# Reading an antibody interface on the toxin YoeB

YoeB is the ribonuclease toxin of a bacterial toxin–antitoxin system. The site considered here is mostly helical, bordered by strands, and mixes hydrophobic patches with lysines and arginines.

Target sequence: MNIEFTPEGWEDYLWFQQNDKAGLKRINLLIKSIQREPFDGLGKPEPLKHNLSGFWSRRITGEHRLVYAVEDDEIRVVMCRYHY

Starting antibody Fv: VH: EVQLVESGGGLVQPGGSLRLSCAASGFTFSNYWMNWVRQAPGKGLEWVGEILDKLTSHTTHYAESVKGRFTISRDDSKNSLYLQMNSLKTEDTAVYYCARGTNGISTDSDDVYYKAPWGQGTTVTVSS VL: DIVMTQTPLSLSVTPGQPASISCKSSQSLDTEYEDIFLNWVLQKPGQSPQRLIYEVSNRVSGVPDRFSGSGSGTDFTLKISRVEAEDVGVYYCMQDGDDITFGQGTKLEIK

Numbering runs sequentially along each chain, without an antibody scheme. Every structure here is computed, and every verdict on binding is a prediction rather than a measurement. Each mutant is built on, and compared with, the best design so far, called the working design.

## The acidic light-chain CDR-L1

Is light-chain E32→Q a good or a bad idea for binding? Neither, really: predicted binding holds steady, and the mutation is set aside. Glutamate rests against target T61, close to the like charge of target D20. Glutamine keeps the contact and removes the charge, while light-chain D99 loses its salt bridge to target K21. Any relief from repulsion seems small or offset.

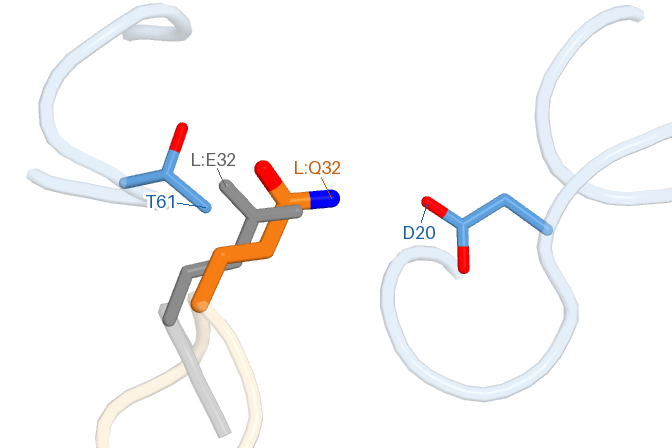
Light-chain E32→Q beside target D20 and T61, with the old side chain gray, the new one orange and target residues blue. In every panel, a dashed line is a polar contact in that particular model; only those that persist from model to model count as bonds in the text.

Does heavy-chain S109→T + light-chain E34→D make a stronger or a weaker binder? Neither; it is predicted to bind equivalently, so the working design stays. In CDR-H3, threonine only grazes target K32, where serine has a backbone hydrogen bond. The shorter light-chain acid still bridges to target R26 and R59.

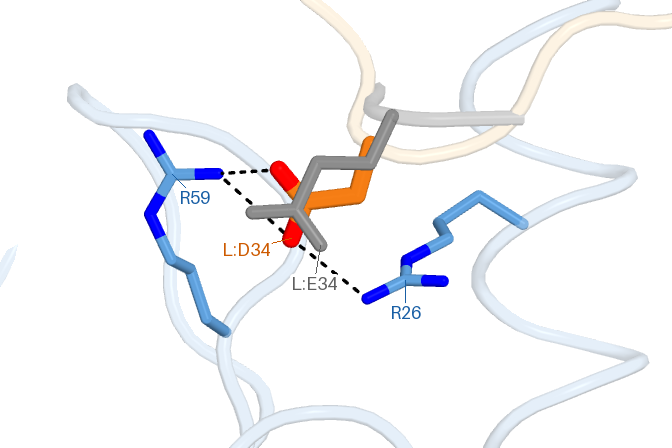
Light-chain E34→D with target R26 and R59.

## Heavy-chain CDR-H2 and the helix bearing target Y13

In the model, does heavy-chain T56→L tighten or loosen the complex? It tightens it greatly, and this mutant becomes the working design. Both residues lie against target Y13 and Q17. Threonine's backbone hydrogen bond to Q17 disappears, as does the bond from heavy-chain T59. The likely explanation is that a larger, nonpolar side chain covers this partly aromatic surface well enough to outweigh both losses.

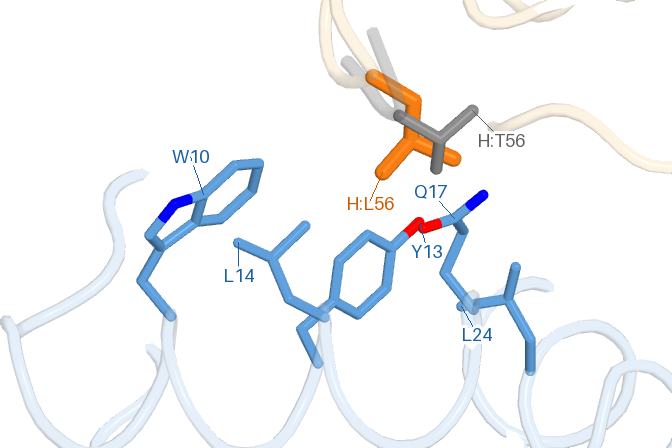
Heavy-chain T56→L among target W10, Y13, L14, Q17 and L24.

## Around target K25 and R26

Is predicted binding up, down or flat after light-chain F37→D? Far down, so phenylalanine stays. Its ring lies against target A22 and K25, whereas aspartate forms a salt bridge with K25, and several heavy-chain contacts shift. Lysine has a long hydrocarbon stem, and pairing with its charged tip apparently cannot replace the ring's packing.

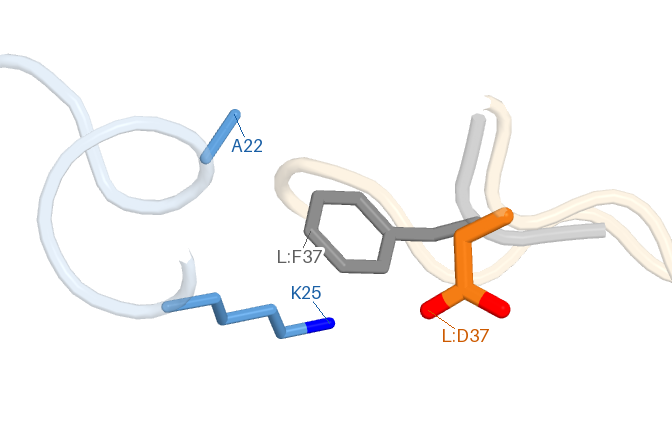
Light-chain F37→D with target A22 and K25.

Should we prioritize light-chain D35→A when choosing binders to make? No; predicted binding falls, and we drop it. Aspartate pairs with target R26, while alanine finds no lasting contact. Light-chain bonds to target A22 and K21 also vanish. The cost plausibly comes from giving up interactions with nothing in return.

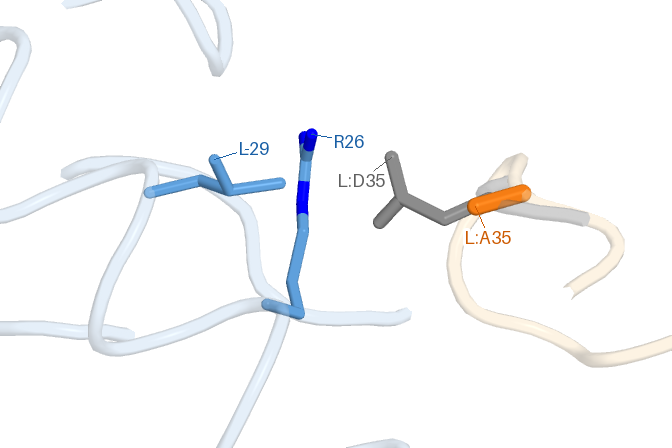
Light-chain D35→A with target R26 and L29.

What about heavy-chain N103→G + light-chain D35→V: good idea or bad? Good; predicted affinity rises, and both mutations enter the working design. Glycine exchanges asparagine's packing against target K25 for a backbone hydrogen bond to target N28. Valine gives up the bridge to target R26 and just brushes L29.

Elsewhere, backbone hydrogen bonds form to target K32 and R26, while one to A22 and two salt bridges to K21 disappear. The acid at light-chain 35 is evidently dispensable in this setting, but neither mutation can claim the gain alone.

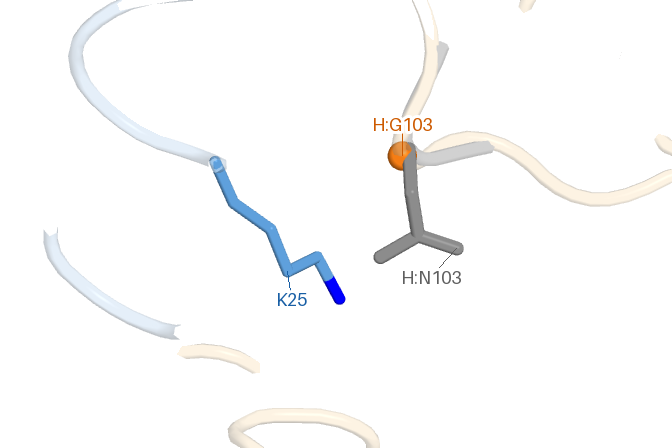
Heavy-chain N103→G with target K25.

## The rim of heavy-chain CDR-H3

Which better describes heavy-chain S109→D, stronger or weaker than the working design? Neither; modelled binding is equivalent, and serine stays. Both residues only skim target R36. An acid near an arginine does not guarantee a salt bridge.

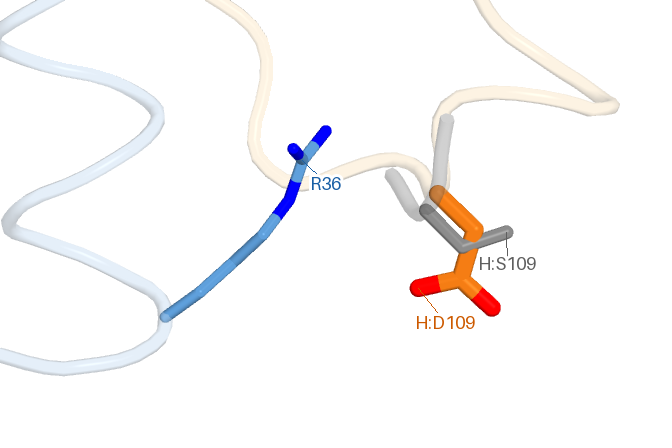
Heavy-chain S109→D with target R36.

Does heavy-chain Y114→R tighten or loosen the modelled complex? It leaves it about the same and is not carried forward. Tyrosine and arginine alike hardly reach target L29, which probably explains why such different chemistries are tolerated.

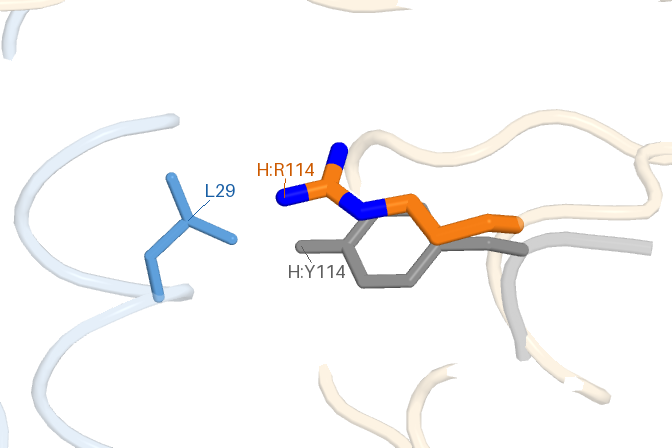
Heavy-chain Y114→R with target L29.

## Light-chain CDR-L1 and the strand bearing target T61

Up, down or flat: predicted binding after light-chain E34→D alone? Flat, so glutamate remains. This time aspartate loses the salt bridges to target R26 and R59 and holds no stable contact. The contacts do not explain the tie, though it suggests these bridges contribute little overall.

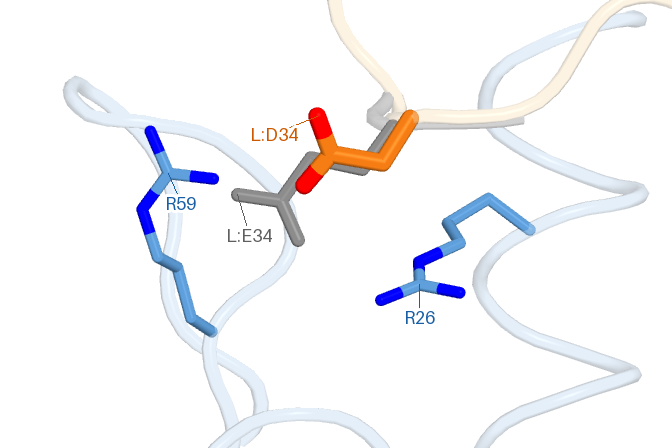
Light-chain E34→D with target R26 and R59.

Does light-chain E32→G deserve priority? Yes; predicted binding rises, and glycine joins the working design. Packing against target T61 gives way to a backbone hydrogen bond with it. Light-chain V35 and F37 settle against target L29, and light-chain G97 regains its bond to target A22, although contacts with target K32 and K21 are lost. Since glutamine also removes the charge without benefit, glycine's small size or backbone freedom is the likelier cause.

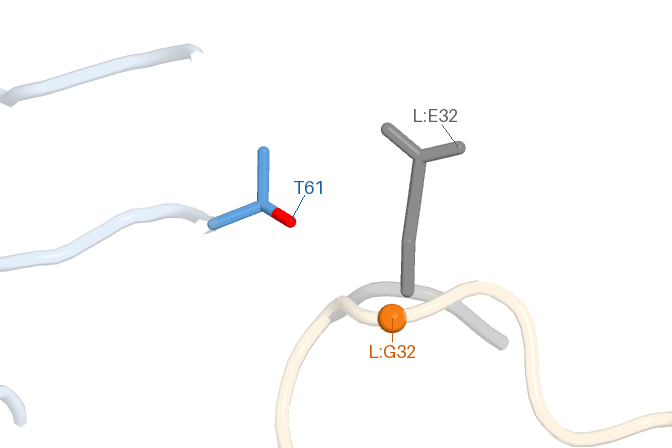
Light-chain E32→G with target T61.

## Along the helix from target K21 to R36

Is heavy-chain I105→W a good or a bad idea? A bad one; predicted binding drops, and isoleucine stays. From CDR-H3 it fits against target I3, N28 and I31. Tryptophan keeps I3 and I31 and trades N28 for target F5, which heavy-chain L55 stops touching. The bulky ring may gain its contact at a neighbor's expense.

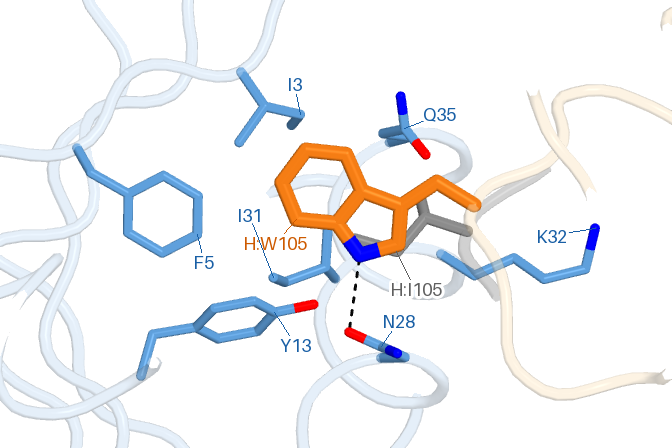
Heavy-chain I105→W among target residues including I3, F5, N28 and I31.

Is the heavy-chain E50→R + light-chain E55→Y mutant a stronger or a weaker binder? A far weaker one in the prediction, and it is discarded. Heavy-chain E50 pairs with target K21; arginine loses that bridge and puts positive charge near target K25. Heavy-chain W33 also loses its packing against K21. The light-chain tyrosine makes fuller contact with target L29 than glutamate does, but light-chain F37 leaves that residue. Charge reversal is the natural suspect, although the pair does not isolate it.

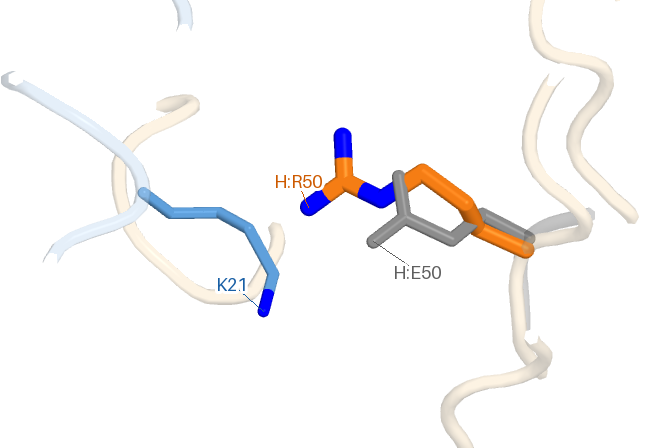
Heavy-chain E50→R with target K21.

In the model, does heavy-chain L56→T + light-chain Y33→V tighten or loosen the complex? It loosens it, so neither is kept. Threonine retains leucine's contact with target Q17 but loses Y13. The light-chain tyrosine spans target D20, A22, G23, R26, I60 and T61, with hydrogen bonds to D20 and R26; valine keeps only packing against A22, R26 and T61. The earlier single mutant favors leucine at heavy-chain 56, so the tyrosine's share of the loss is uncertain.

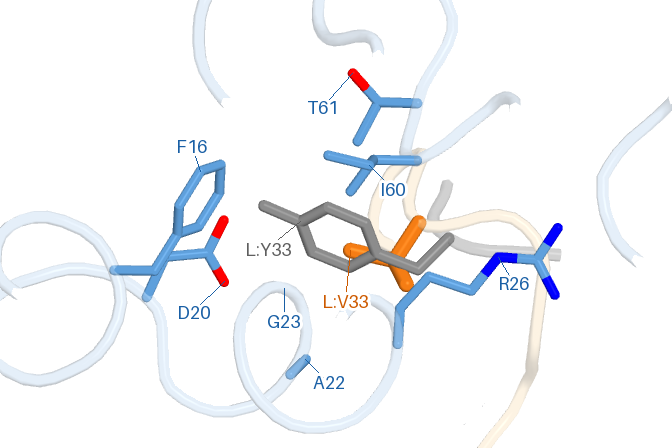
Light-chain Y33→V among target residues including D20, A22, R26, I60 and T61.

Where does predicted binding go after light-chain E34→Q + light-chain G97→M: up, down or flat? Sharply down, and the working design stands. The antibody adopts a different pose. Glutamine lies against target N28 instead of bridging to R26 and R59, and methionine has a backbone hydrogen bond to target K32 in place of glycine's to A22. Perhaps the original pose has no room for a side chain at this CDR-L3 position, but either mutation could contribute.

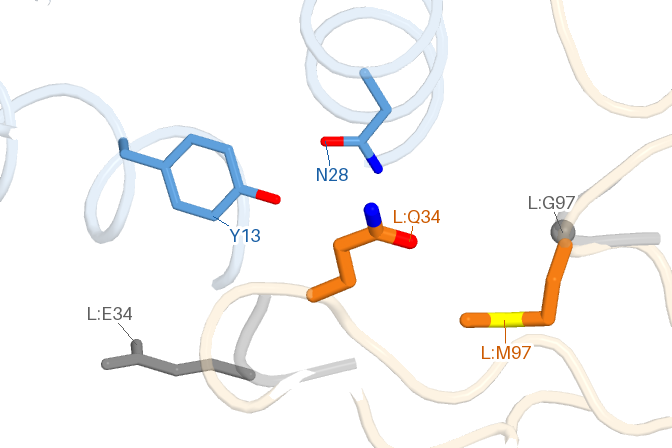
Light-chain E34→Q + light-chain G97→M near target Y13 and N28, with the old binder laid onto the new pose.

Should heavy-chain D110→K be high on our list to make? No; predicted binding falls, and aspartate stays. Its salt bridge to target R36 becomes simple packing between two positive residues, and heavy-chain D108 loses its backbone hydrogen bond to R36. New bonds to target K32 and K21 apparently do not compensate.

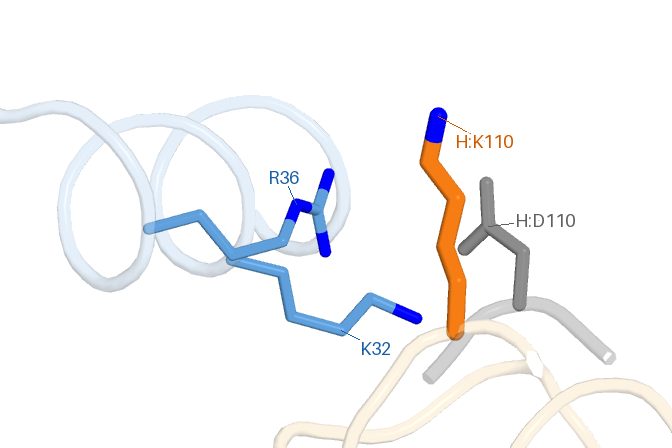
Heavy-chain D110→K with target K32 and R36.

## The whole interface

The best design of the series carries heavy-chain T56→L + N103→G and light-chain E32→G + D35→V. It is predicted to bind far better than the start, and its interface is modelled with confidence.

Final sequence: VH: EVQLVESGGGLVQPGGSLRLSCAASGFTFSNYWMNWVRQAPGKGLEWVGEILDKLLSHTTHYAESVKGRFTISRDDSKNSLYLQMNSLKTEDTAVYYCARGTGGISTDSDDVYYKAPWGQGTTVTVSS VL: DIVMTQTPLSLSVTPGQPASISCKSSQSLDTGYEVIFLNWVLQKPGQSPQRLIYEVSNRVSGVPDRFSGSGSGTDFTLKISRVEAEDVGVYYCMQDGDDITFGQGTKLEIK

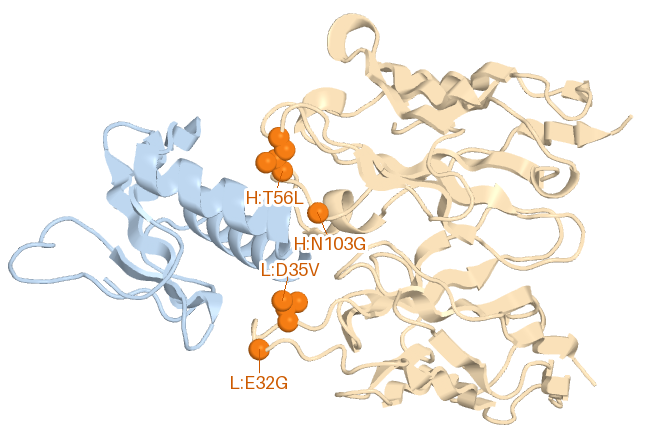
The final complex, with the target pale blue, the binder pale orange and side chains that differ from the start as orange spheres.

So what does YoeB want from a binder? The predictions favor well-fitted hydrophobic side chains: leucine at heavy-chain 56 against target Y13, isoleucine at heavy-chain 105 against target I3 and I31, and phenylalanine at light-chain 37 over target K25. They also favor glycine at light-chain 32 beside target T61, and an acid at heavy-chain 110 facing target R36.

With less certainty, because the evidence comes from paired mutations, they favor heavy-chain G103 together with light-chain V35, and keeping heavy-chain E50, light-chain Y33 and light-chain G97. Heavy-chain 109 and 114 tolerate the substitutions tried, and light-chain 34 accepts either acid.

The predictions argue against placing positive charge opposite the target's lysines and arginines, adding tryptophan's bulk at heavy-chain 105, cutting light-chain 35 down to alanine, or trading the ring at light-chain 37 for a salt bridge.